# Designing a minibinder against a bacterial ester cyclase

The binder covered a stretch of beta sheet on a bacterial ester cyclase, along with neighbouring loops and a bit of helix. Hydrophobic side chains lay exposed across this surface, interspersed with polar and charged ones.

Target sequence: MSKEEDNKAVVVRWFTEFWGKEVNLAVIDEIAAPDMLLQYSLHEPRRGRENIKAFMTDFRAAFPDLNFWGTADLIAEGDYVVGQWEGGGTHTGPAFDDFLLGGLPAATGRKMRFTGKTVLKVVDGMIVEENGLDDGLTAMMQLGLIDKA

Starting binder, 74 residues: DDDDFLKEFLEELLELTELERALMRRLRRYSSRDGGDDDDAENRRFIIELLKKIIYKQQELQRKLIEYLRRKRR

Folding the sequences together gives this model.
């Protein structure tokens, strides 16, 4: 398989096991680089395996049904893989204060569903960077953290 | 005033989103089914570099908007 096909396979595992509905966080130790950068606009950037694991643990505790899935085939060139996704979840867990805009009190029952595009850098079978754009303002309105226009 | 600033900010975010969608459509056009066209590979690389810049700009814009909204909530 080409480098690009190998890199797509790494990202498929990541989307399935880190971002997917039935999470397996052991994937972090297997395919996230030790100093991986995870960056989306709604949260503080996370660097390193332990910080990324803590982030996803907290996110899924607040949103136990959290799930994101691909909405188009991955595209790869060189070290980069480009994905397109949709997902979200329902806030049925504890208070959640990891959004930069503000916190949610426990179990609001509010649902978020939003979309995005992500560029991942893969080096030697390990994800070194994940930089995503999401329509996070949509999620914030759905969760009640900003007023709907 | 603040409402005009927010409107301009949201319009810029929309324009970047439309550009990103256009770049994604072009990137898909250069996806090789044969796996070996050097011109397609160069085009994909160029578009991915533009996408990276657009994603960084959109992330920065959203963070600025979040900071603005936090200040207004006081």

The binder's first helix lay over target Ile75, Val82 and Lys117. Its second ran from target Glu77, past Tyr80 and Leu133, to a loop carrying Leu100 and Leu101. Every structure and binding outcome here was computed, not measured. Each step mutated the current lead, meaning the best binder so far, and only predicted improvements were carried forward.

Step 1. Once Leu13Ala/Glu20Met/Lys52Phe was introduced, the binder was predicted to bind far more loosely. Glu20 had formed a salt bridge with target Lys117, Lys52 had hydrogen-bonded to target Tyr80, and Leu13 had only grazed target Leu137. Neither polar interaction was open to the replacements, but the variant could not be placed reliably, and no single mutation could be blamed.

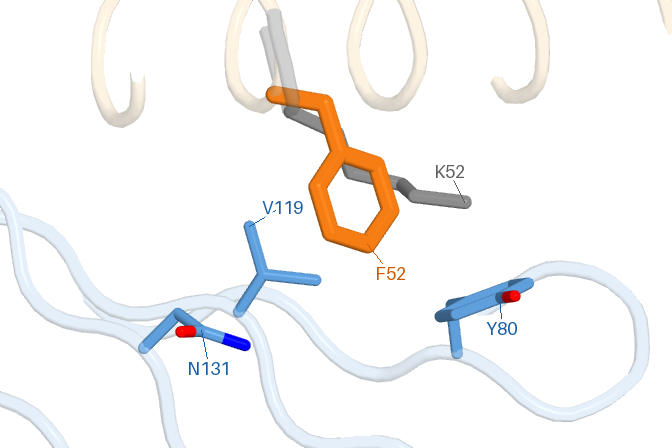
Lys52Phe beside target Tyr80, Val119 and Asn131, with the old side chain gray, the new one orange and target residues blue. Here and below, any dashes link polar atoms that lie close in one sampled model; some don't hold up in repeat predictions, and the text doesn't count them.

Step 2. For Glu20Gln, predicted affinity was far lower than the current lead's. No convincing binding arrangement emerged. Glutamine has nearly the shape of glutamate without its charge, suggesting that the salt bridge to target Lys117 anchored the first helix.

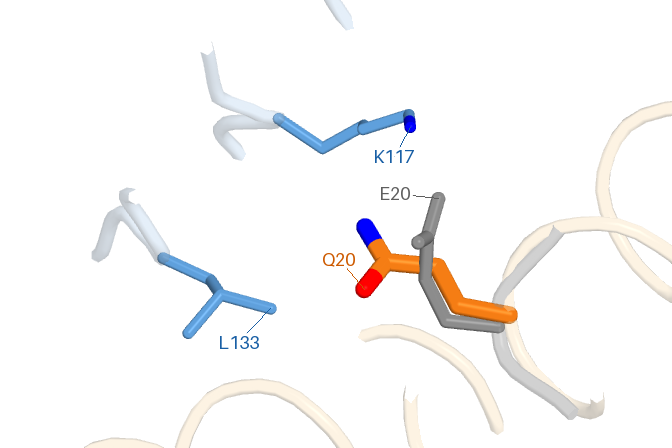
Glu20Gln laid onto the earlier design's pose, near target Lys117 and Leu133.

Step 3. As a variant of the current lead, Leu27Phe/Lys52Gln/Arg63Met was a much weaker predicted binder. Leu27 had rested on target Ile75 and Val82, and Lys52 on target Tyr80 and Val119, while Arg63 had hardly reached the target. The variant's position was uncertain, leaving no trustworthy contacts to explain the loss.

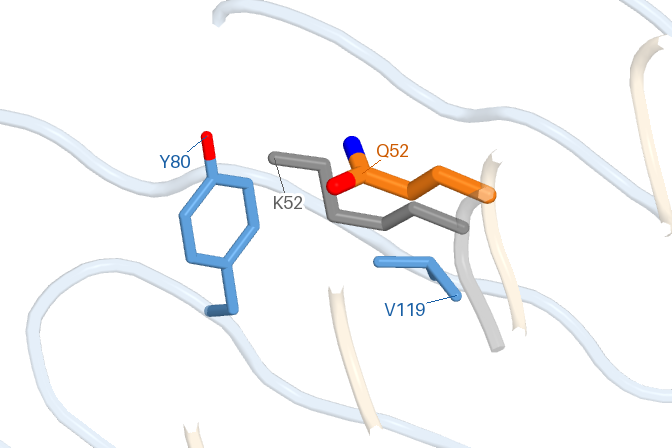
Lys52Gln beside target Tyr80 and Val119.

Step 4. Consider Gln62Phe, which improved predicted binding and became the current lead. This second-helix position gave up a hydrogen bond to the backbone of target Asp134, kept its contact with Ser41 and gained packing against Leu137. Covering that leucine with an aromatic ring was apparently worth more than the polar bond.

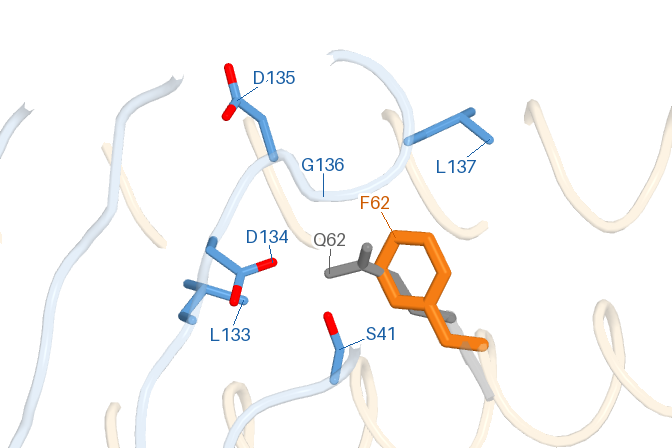
Gln62Phe with target Ser41, Asp134 and Leu137.

Step 5. Gln58Glu/Arg70Lys probably impaired binding, according to the prediction. Position 58 still lay against target Leu133 but lost its hydrogen bond to the Asp134 backbone, and a negative charge near that aspartate may have been unwelcome. Neither arginine nor lysine at 70 held a lasting contact here. Binder Arg28 also lost its bond to target Gln84.

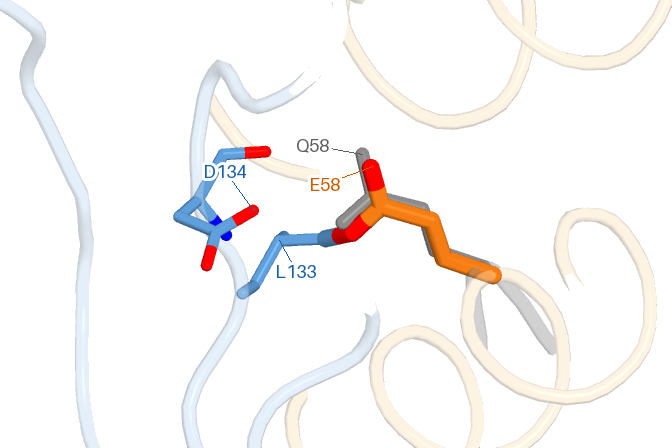
Gln58Glu beside target Leu133 and Asp134.

Step 6. With Ile55Lys/Arg63Gly in place, the binder was expected to hold the target far more loosely. Ile55 had nestled against target Val119, Asn131, Gly132 and Leu133. The lysine instead bonded to the target's Asp134 backbone in a different pose, perhaps because burying its charge was costly. Glycine also removed Arg63's salt bridge to target Glu44.

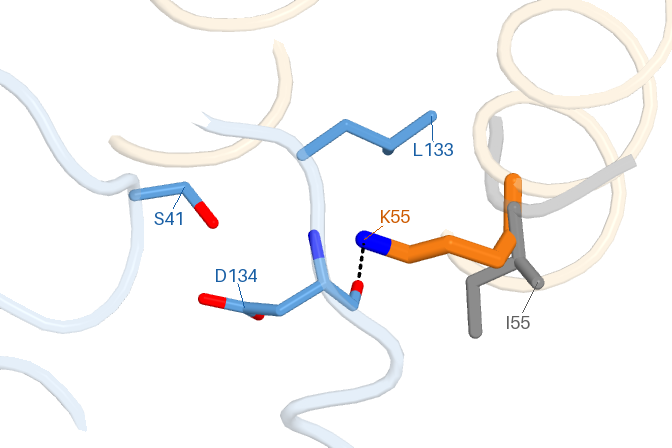
Ile55Lys near target Ser41, Leu133 and Asp134, with the old binder laid onto the new pose.

Step 7. Leu13Met/Leu27Met/Gln58Val had lower computed affinity than the current lead. Position 13 let go of target Leu137, position 27 moved from target Ile75 and Val82 to Lys117, and valine dropped Gln58's backbone hydrogen bond. Binder Glu20 lost its salt bridge too, a plausible indirect cost.

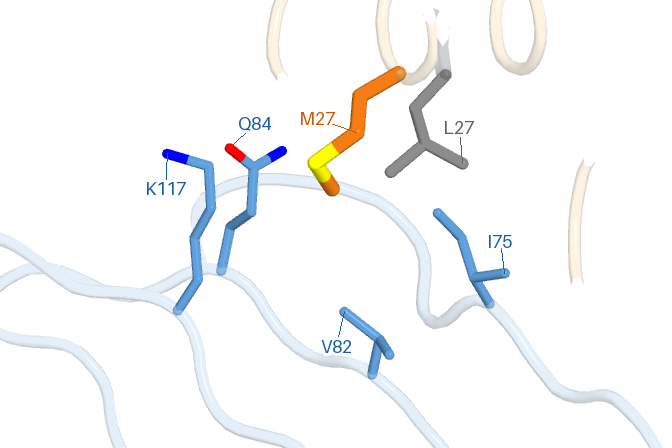
Leu27Met among target Ile75, Val82 and Lys117, with the old binder laid onto the new pose.

Step 8. Glu20Ile/Ile55Met was modelled as a far weaker binder than the current lead. It found no dependable placement. Removing the charge facing target Lys117 could have been enough, as in step 2, so methionine's fit at 55 remained unknown.

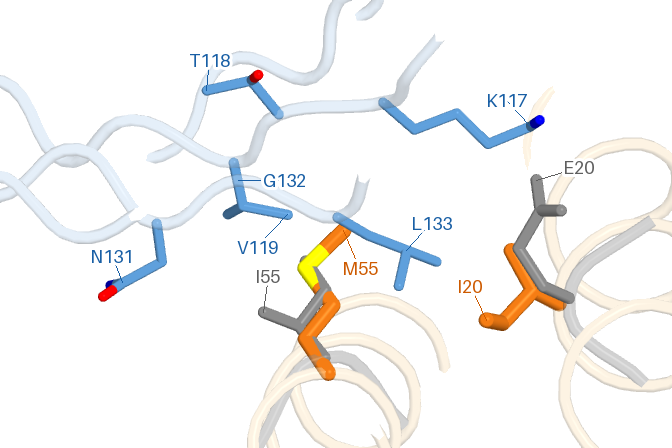
Ile55Met and Glu20Ile near target Lys117, Val119 and Leu133.

Step 9. Take Lys52Arg/Gln59Lys, which strengthened predicted binding and joined Phe62 in the current lead. Arg52 kept the hydrogen bond to target Tyr80 and the packing against Tyr80 and Val119, and added a salt bridge to Glu129. Lys59 leaned on target Gln39 as glutamine had. Arginine's longer reach offered the likelier explanation, although neither mutation was tested alone.

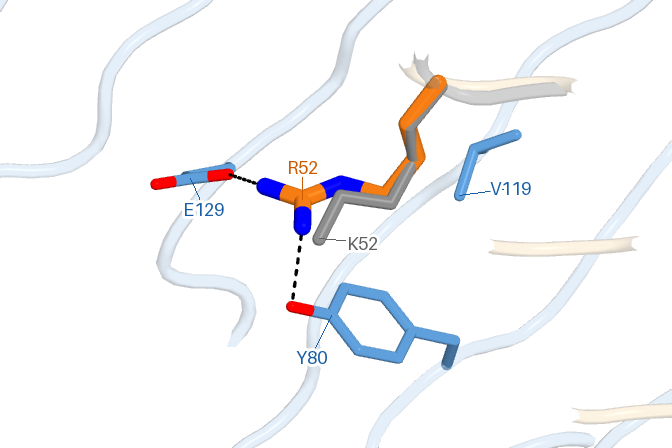
Lys52Arg with target Tyr80, Val119 and Glu129.

Step 10. Glu20Tyr/Ile55Tyr was predicted to impair binding severely. The binder shifted: Tyr20 met target Ser41 and Leu137 instead of Lys117, and Tyr55 lay along target Leu133, Asp134 and Asp135, away from Val119. Lost charge and added bulk may both have contributed.

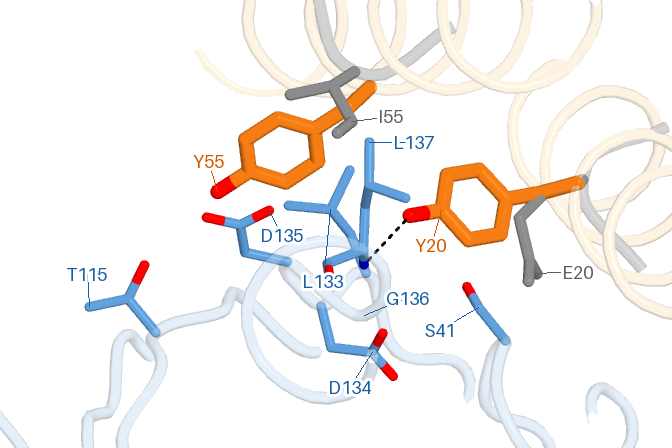
Ile55Tyr and Glu20Tyr near target Ser41, Leu133 and Leu137, with the old binder laid onto the new pose.

Step 11. Once it carried Ile48Thr/Leu65Trp, the binder had a far looser predicted grip. Its pose changed, taking position 48 from target Tyr80 and Val82 to Leu137, and position 65 from the edge of target Leu137 to Val82. Smaller, polar threonine may have weakened the sheet contact, or tryptophan may have fitted poorly.

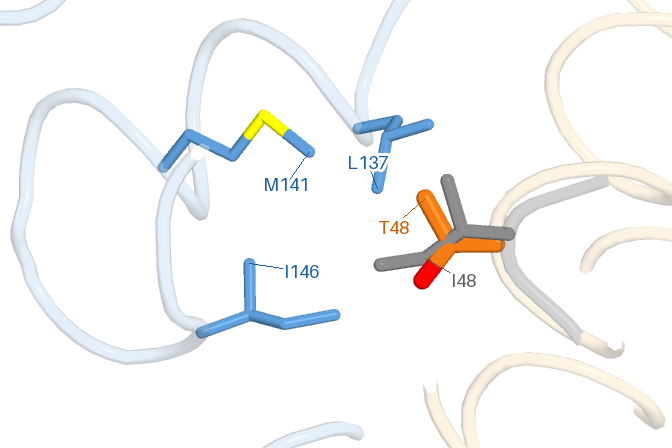
Ile48Thr near target Leu137, Met141 and Ile146, with the old binder laid onto the new pose.

Step 12. For Phe9Ile/Phe62Gln/Arg73Lys, modelled affinity fell below the current lead's. Positions 9 and 62 both stopped covering target Leu137, and Lys73 lacked arginine's hydrogen bonds to the backbones of target Leu101 and Leu145. Gln62 bonded to target Ser41 and Asp134, apparently without compensating, which agreed with step 4.

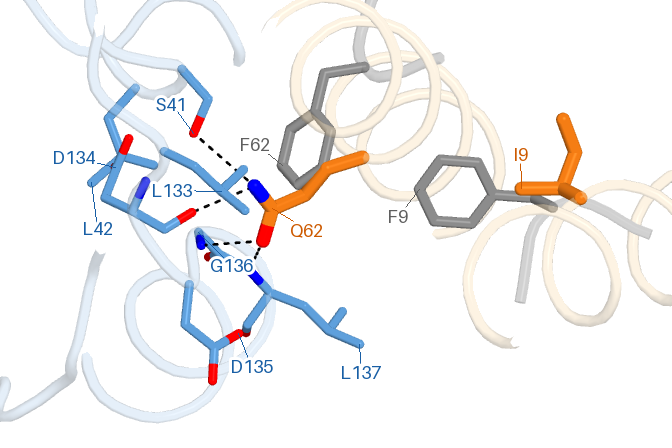
Phe62Gln and Phe9Ile around target Ser41, Asp134 and Leu137.

Step 13. Relative to the current lead, Leu27Trp/Lys59Tyr was a weaker predicted binder. Tyr59 gained hydrogen bonds to target Asn131 and the backbones of Gln39 and Gly132. Trp27 kept target Ile75 but lost Val82, and binder Ser31 came off Ile75. The contacts did not clearly explain the decline, though tryptophan may have been too bulky.

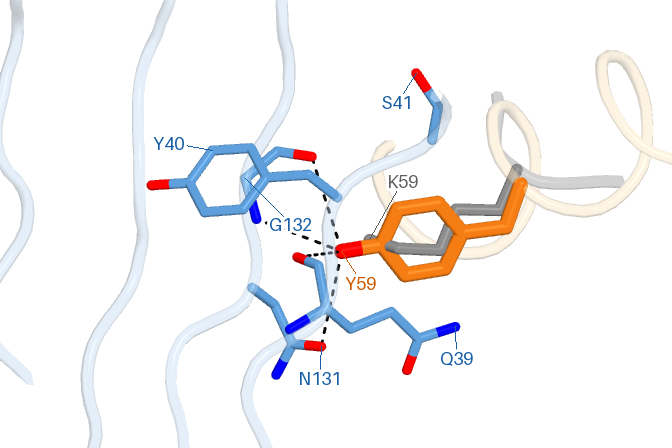
Lys59Tyr among target Gln39, Tyr40, Ser41, Asn131 and Gly132.

Step 14. Consider Ile66Val, which left predicted binding about the same and was not kept. Valine touched target Leu100 and Leu101 just as isoleucine had, so the extra carbon seemed dispensable.

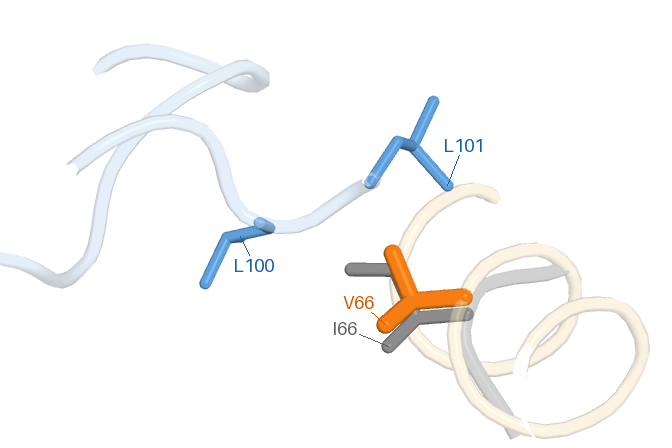
Ile66Val against target Leu100 and Leu101.

Step 15. Leu65Tyr/Ile66Val/Leu69Val was predicted to improve binding and became the current lead. Where Leu65 had only brushed target Leu137, tyrosine lay against Leu101, Leu137 and Ile146. Val66 kept its loop contacts, Val69 settled onto target Leu101, and binder Arg63 regained its salt bridge to target Glu44. Since Ile66Val alone had been neutral, the gain plausibly came from position 65, 69 or both.

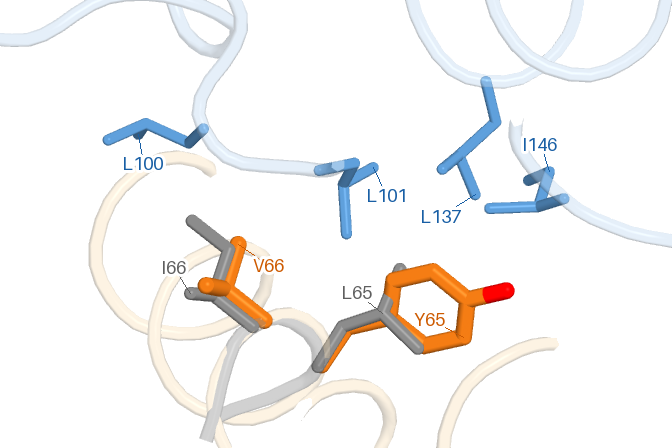
Ile66Val and Leu65Tyr with target Leu100, Leu101, Leu137 and Ile146.

Step 16. With Thr17Arg added, the binder was expected to bind about as before, and the current lead stood. Threonine had made no stable contact, whereas arginine reached target Asp135. That salt bridge may only have repaid the cost of taking the charges out of water.

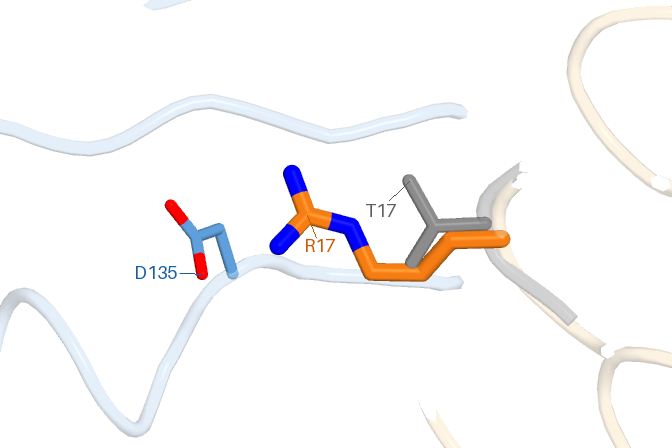
Thr17Arg beside target Asp135.

Step 17. Ser31Asp/Ala41Ser had a predicted affinity similar to the current lead's and was not retained. Asp31 touched target Ile75 as serine had, while Ser41 turned a glancing contact with target Glu77 into a hydrogen bond. Binder Arg44 and Arg45 already paired with that glutamate, perhaps leaving little to gain.

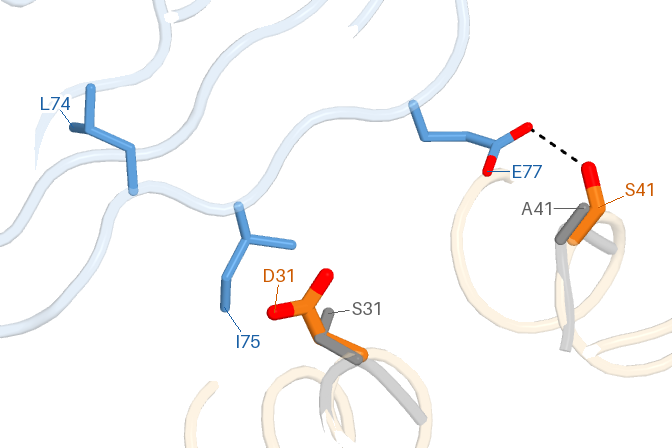
Ser31Asp and Ala41Ser near target Leu74, Ile75 and Glu77.

The best design came from step 15 and carried Lys52Arg/Gln59Lys/Gln62Phe/Leu65Tyr/Ile66Val/Leu69Val. Its predicted binding was far better than the starting binder's, and its interface was modelled with confidence.

Final binder: DDDDFLKEFLEELLELTELERALMRRLRRYSSRDGGDDDDAENRRFIIELLRKIIYKQKELFRKYVEYVRRKRR

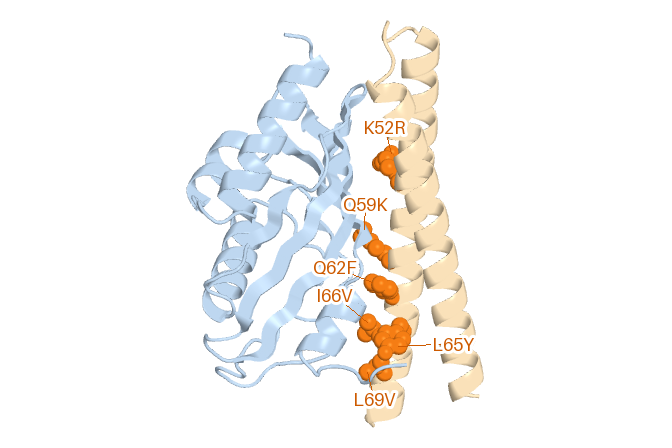
The final complex, with the target pale blue, the binder pale orange and side chains that differ from the start as orange spheres.

On the first helix, the predictions favored a negative charge at binder position 20, facing target Lys117. On the second, they favored phenylalanine at 62 over target Leu137. Other preferences emerged only in combination: Arg52 reaching target Glu129, together with Lys59, and Tyr65 with valines at 66 and 69 on the hydrophobic patch around target Leu101.

The predictions also favored keeping the binder's aliphatic Leu27, Ile48 and Ile55 on the sheet, its aromatic Phe9, and the backbone-bonding Gln58 and Arg73, though none was mutated alone. They argued most clearly against neutralizing Glu20, and more tentatively against charge or bulk at 55 and large rings at 27. Extra polar contacts from positions 17 and 41 brought no predicted benefit.